# Varying a minibinder against ribosomal protein uL30

Our target was the bacterial large ribosomal subunit protein uL30.

Target sequence: MTSNAQSGSAARVTLEQTKSPIGRPAEQRATLKGLGLNKIGRRSSLEDTPAVRGMIAKVAHLLRIVEGA

Starting binder sequence: SNQNSPEARRTRRRLIREFHKQALEYAQGFYEDQKEKGKKVTLKAIEDWIDEELRPQLEYMYAQQGLEPPSEKTWKSVVRKLLKEMDKFVNQ

All structures and outcomes here were predicted by computer, and none was checked by experiment.

## Helix 1 and the target's loops

The first variant carried A23→R/G29→E, both in the binder's first helix, and the predicted effect on binding was a reduction. A23 had only grazed target I22, and G29 had grazed target K39. With long, charged side chains in their place, the binder could not be placed reliably on the target. Crowding was one possible reason. The starting design remained the parent sequence, meaning the best so far, from which each new variant was made.

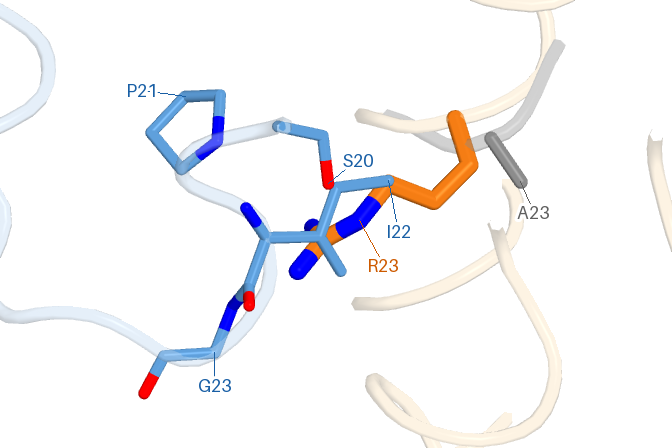
A23→R overlaid on the parent's pose near target S20, P21, I22 and G23, with the old side chain gray, the new one orange and target residues blue. In every panel, a dashed line is a polar contact in that particular model; only those that persist from model to model count as bonds in the text.

Introduced into the same helix, Y26→F compromised the predicted affinity. The tyrosine had hydrogen-bonded to target Q17 while lying against target loop residues S20, P21, N38, K39 and I40. Phenylalanine kept the ring and lacked only the hydroxyl, yet no dependable binding mode emerged. This suggested that the bond to Q17 helped position the binder.

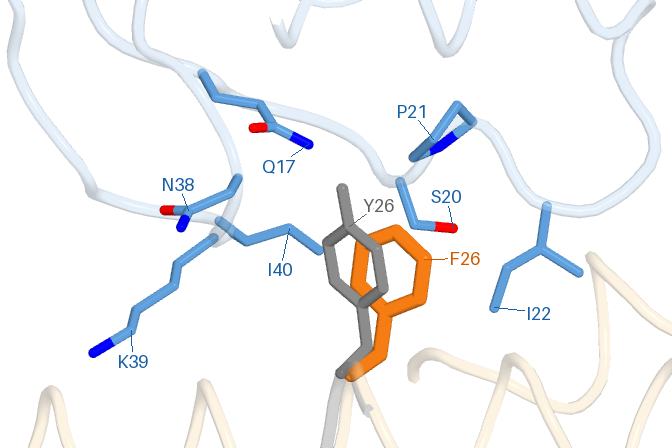
Y26→F overlaid on the parent's pose, among target Q17, S20, P21, N38, K39 and I40.

The mutant A23→S/Q57→I was classified, by prediction, as affinity-reducing. From the binder's second helix, Q57 had hydrogen-bonded to the backbone and side chain of target S20 and leaned on target I22, which A23 also brushed. The variant's placement was uncertain. An isoleucine side chain could not supply those bonds, although the serine may also have contributed.

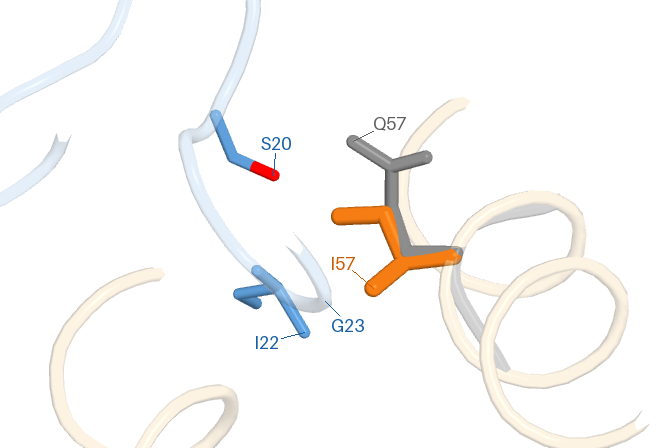
Q57→I overlaid on the parent's pose, beside target S20, I22 and G23.

For G29→W/E32→Q, the computed call was worse. Both helix 1 positions had been in marginal contact with target K39, and afterward the complex had no well-defined arrangement. Either the bulk of tryptophan or the loss of a negative charge near that lysine could have been responsible.

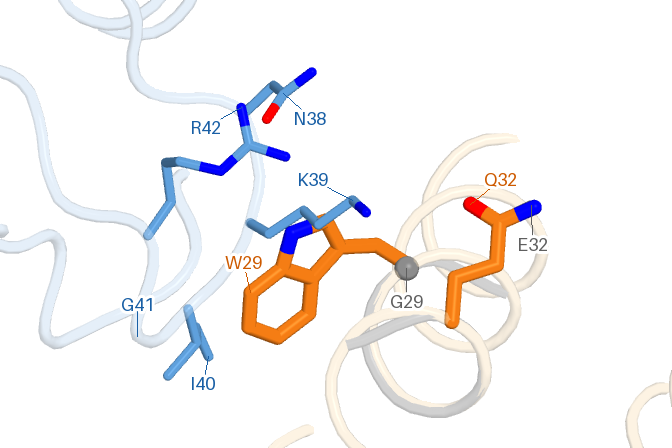
G29→W/E32→Q overlaid on the parent's pose, along the target stretch from N38 to R42.

## Polar contacts around target S20 and K39

With Q57→N introduced into helix 2, binding was predicted to improve greatly. Glutamine had bonded to the backbone and side chain of target S20. Asparagine, one methylene shorter, bonded to the backbones of S20 and I22 and still rested against I22. The shorter reach apparently matched the amide better to this loop's main chain. This variant became the parent sequence.

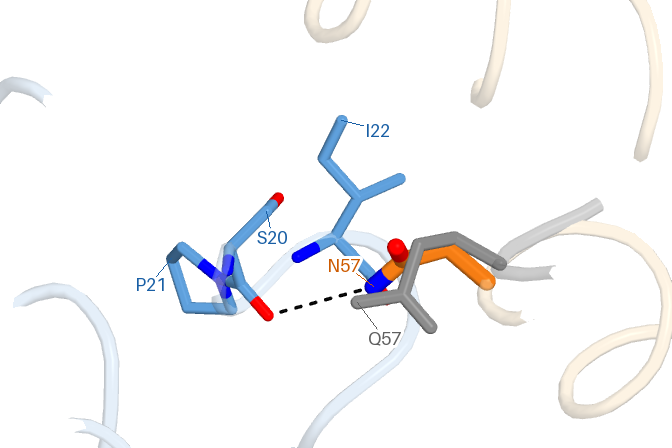
Q57→N beside target S20, P21 and I22.

The Q22→Y/N57→L variant was expected to bind far less avidly than its parent. There, Q22 in helix 1 had touched target I22 and hydrogen-bonded to target R29, while N57 held the loop backbone. The variant found no convincing seat. Leucine was close to asparagine in size but lacked its amide, a plausible cause that could not be separated from the added tyrosine.

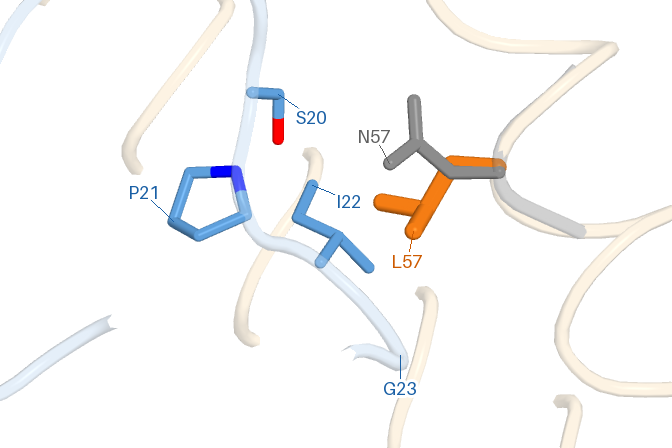
N57→L overlaid on the parent's pose, near target S20, P21, I22 and G23.

The modelled effect of Y26→L/E32→Q on binding was a large reduction. In this parent sequence, E32 formed a salt bridge with target K39, and Y26 still spanned both target loops and reached Q17. The mutations removed the charge, the ring and the hydroxyl together, leaving the binder's position unresolved and each mutation's share unknown.

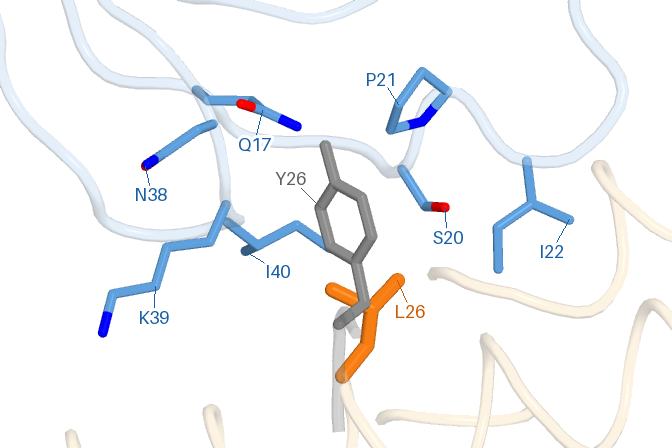
Y26→L among target Q17, S20, P21, N38, K39 and I40.

## Around target I40 and I22

Introduced together, D33→G/E53→K gave an improved predicted affinity. Binder position 33, in helix 1, made no lasting target contact before or after. Position 53, in helix 2, only skimmed target T18 and I40 with either side chain. The contacts therefore did not explain the gain. Both mutations were carried into the new parent sequence.

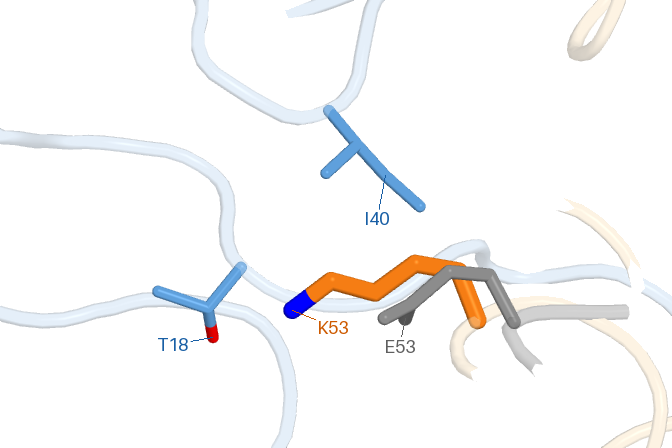
E53→K near target T18 and I40.

The single mutant Y26→L was classified as strongly affinity-reducing in the prediction, and it had no trustworthy docking position. This time binder E32 was untouched, so replacing the tyrosine was enough. Leucine could not hydrogen-bond to target Q17, and it probably filled the space between the target's loops less well than a flat ring.

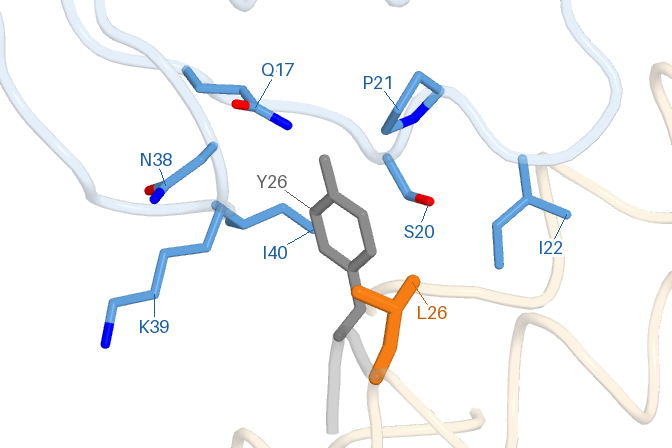
Y26→L with target Q17 and the loop segments S20 to I22 and N38 to I40.

For A23→V/M61→T, the computed call was far worse. Binder A23 had sat at the fringe of target I22, and M61, in helix 2, had covered target G23. No clear complex emerged afterward. Both new residues were branched at the beta carbon, generally awkward in a helix, and threonine may also have been too short to reach the glycine.

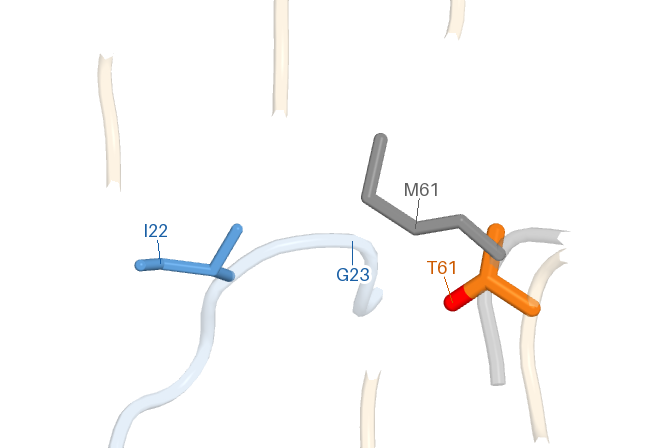
M61→T overlaid on the parent's pose, beside target I22 and G23.

When W49→F/K84→E was introduced, binding was predicted to stay about the same. Phenylalanine in helix 2 lay against target I40, as tryptophan had, suggesting that a smaller aromatic ring sufficed. Position 84, in helix 3, had no persistent contact either way. A salt bridge appeared between binder E36 and target K39 without a clear net benefit, and the parent sequence was kept.

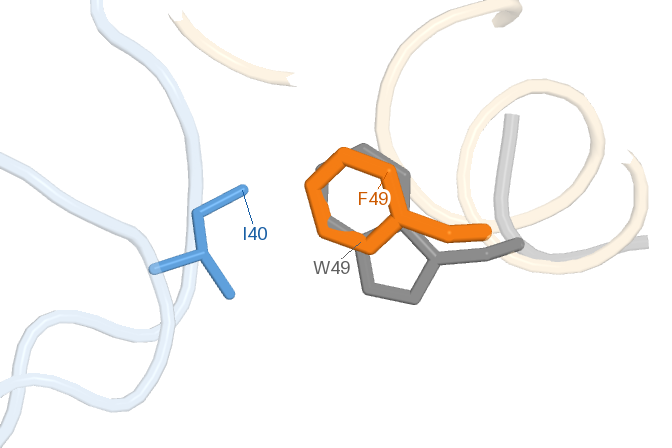
W49→F next to target I40.

The A23→M/W49→V variant was expected to bind much less avidly than the parent sequence, and its orientation on the target was in doubt. Valine may have been too small to replace the ring against target I40. Alternatively, methionine may have crowded target I22, which alanine had scarcely met.

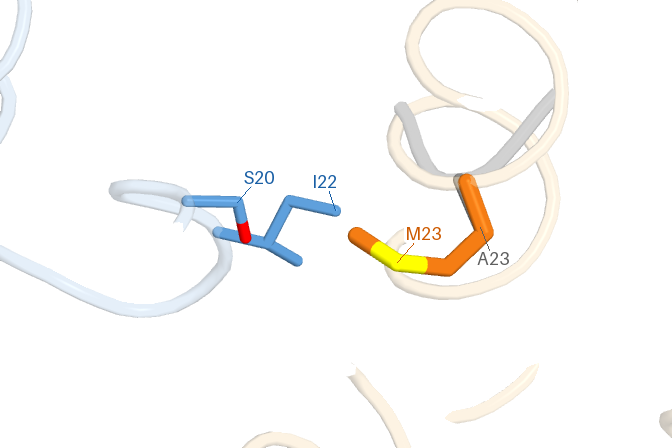
A23→M overlaid on the parent's pose, near target S20 and I22.

The predicted effect of Q22→A/M61→V, judged against the same parent, was a large reduction in binding. Binder Q22 had rested on target I22, and M61 on target G23, so helices 1 and 2 met the same loop. With both side chains shortened, the binder had no settled placement, perhaps because too little of that loop remained covered.

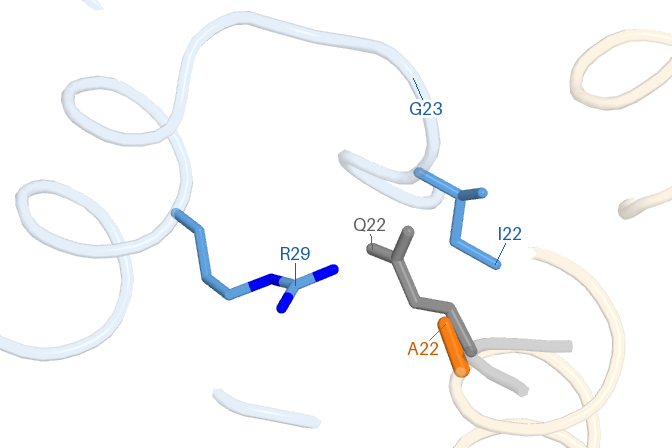
Q22→A near target I22, G23 and R29.

Introduced into helix 1, Q22→G/Y26→F compromised the computed affinity, though here the contacts could still be read. Glycine hardly reached target I22. Phenylalanine lay against target S20, P21, I22, K39 and I40, but lost the bond to Q17 and the contact with N38. Binder N57 also lost its bond to target S20. Packing by the ring seemed not to make up for these losses.

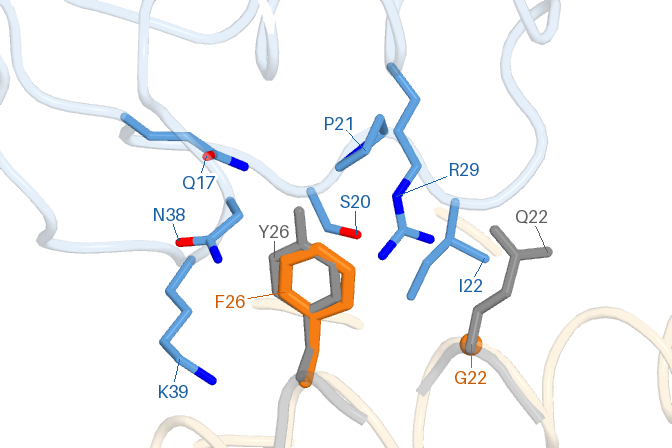
Q22→G/Y26→F among target Q17, S20, P21, I22, R29, N38 and K39.

## The flanks at target K39 and G23

The mutant G29→Y fell, by prediction, into the strongly affinity-reducing class. Where glycine had just brushed target K39, tyrosine pressed against it, but binder Y26, about one helical turn away, lost contact with target N38. The new ring may have disturbed its neighbor's fit. A need for a small residue here would also fit the earlier glutamate and tryptophan variants.

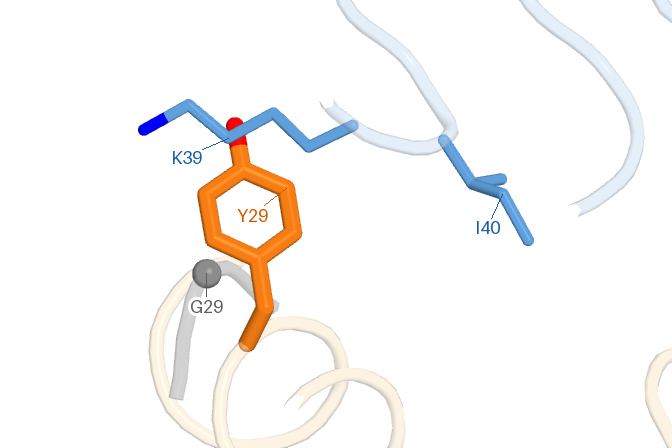
G29→Y beside target K39 and I40.

For G33→L/Y60→L, the computed call was better. Leucine at binder position 33 met target K39, G41 and R42, where glycine had made no sustained contact. In helix 2, L60 kept the tyrosine's contact with target R24 but left G23, and binder Q64 gained a hydrogen bond to the G23 backbone. The added nonpolar packing, the new bond or both might have helped. This variant became the parent sequence.

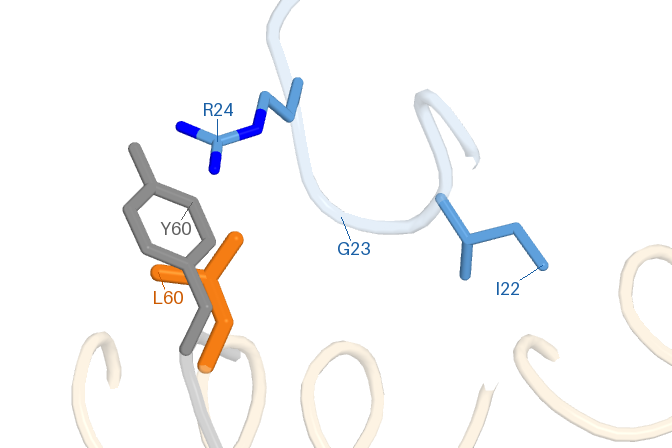
Y60→L near target I22, G23 and R24.

With L33→F/M61→L introduced, binding was predicted to weaken sharply. Phenylalanine retained target G41 and R42 but lost K39, and the salt bridge from binder E32 to that lysine disappeared. L61 still touched target G23, now joined by binder L60. The visible losses thus clustered at K39, hinting that the ring fitted poorly, although a cost from M61→L could not be excluded.

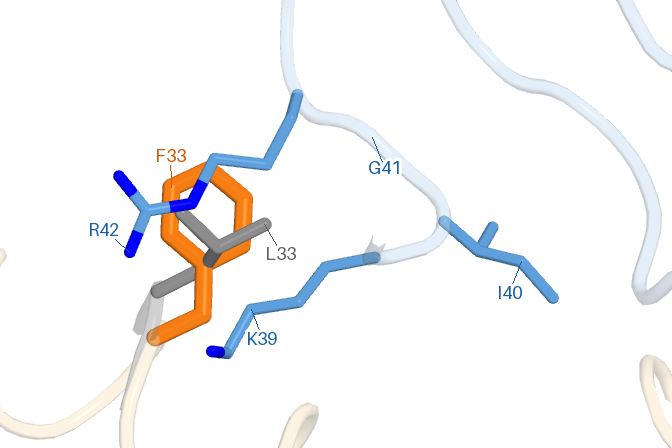
L33→F beside target K39, I40, G41 and R42.

The Q64→L variant was expected to bind far less avidly than the parent sequence. This helix 2 glutamine had hydrogen-bonded to the backbone of target G23. Leucine had no polar group to offer, and the binder could no longer be located with any certainty. Because the mutation came alone, it pointed to that backbone bond as an important one.

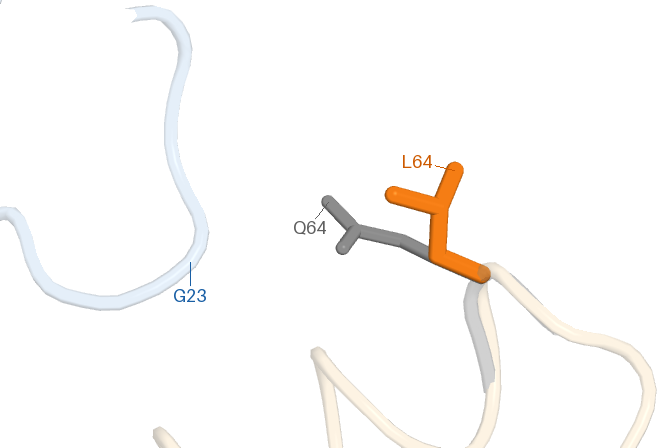
Q64→L overlaid on the parent's pose, next to target G23.

## The interface as a whole

The best design in the series carried D33→L/E53→K/Q57→N/Y60→L relative to the start. It was predicted to bind far better than the starting design, with a confidently modelled interface.

Its sequence was: SNQNSPEARRTRRRLIREFHKQALEYAQGFYELQKEKGKKVTLKAIEDWIDEKLRPNLELMYAQQGLEPPSEKTWKSVVRKLLKEMDKFVNQ

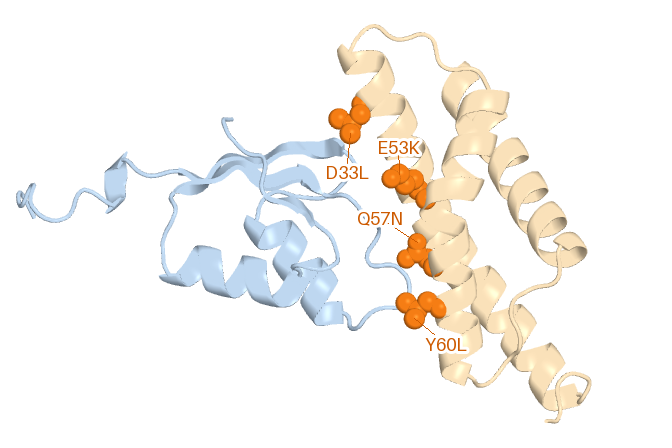
The whole final complex, with the target pale blue, the binder pale orange and the side chains that differ from the start as orange spheres.

So what did this target want from a binder? The predictions favored two helices laid across its loops, combining packing with well-placed hydrogen bonds. On helix 1, that meant tyrosine at 26, with its ring between the loops and its hydroxyl at target Q17. Binder F19, which was never varied, and Q22 covered target I22. A glutamate at 32 paired with target K39, and a leucine at 33 lay along K39, G41 and R42.

On helix 2, the predictions favored amides directed at the target's backbone: a short asparagine at 57 for S20 and I22, and a glutamine at 64 for G23. Around them sat an aromatic ring at 49 against target I40, leucine at 60 against R24, and methionine at 61 against G23.

Single mutations argued most clearly against replacing binder Y26, lengthening N57, making position 64 nonpolar or putting a bulky ring at 29. Enlarging binder A23, neutralizing E32, placing phenylalanine at 33 or valine at 49, and replacing Q22 or M61 also looked best avoided, but those predictions came only from paired mutations and were less certain.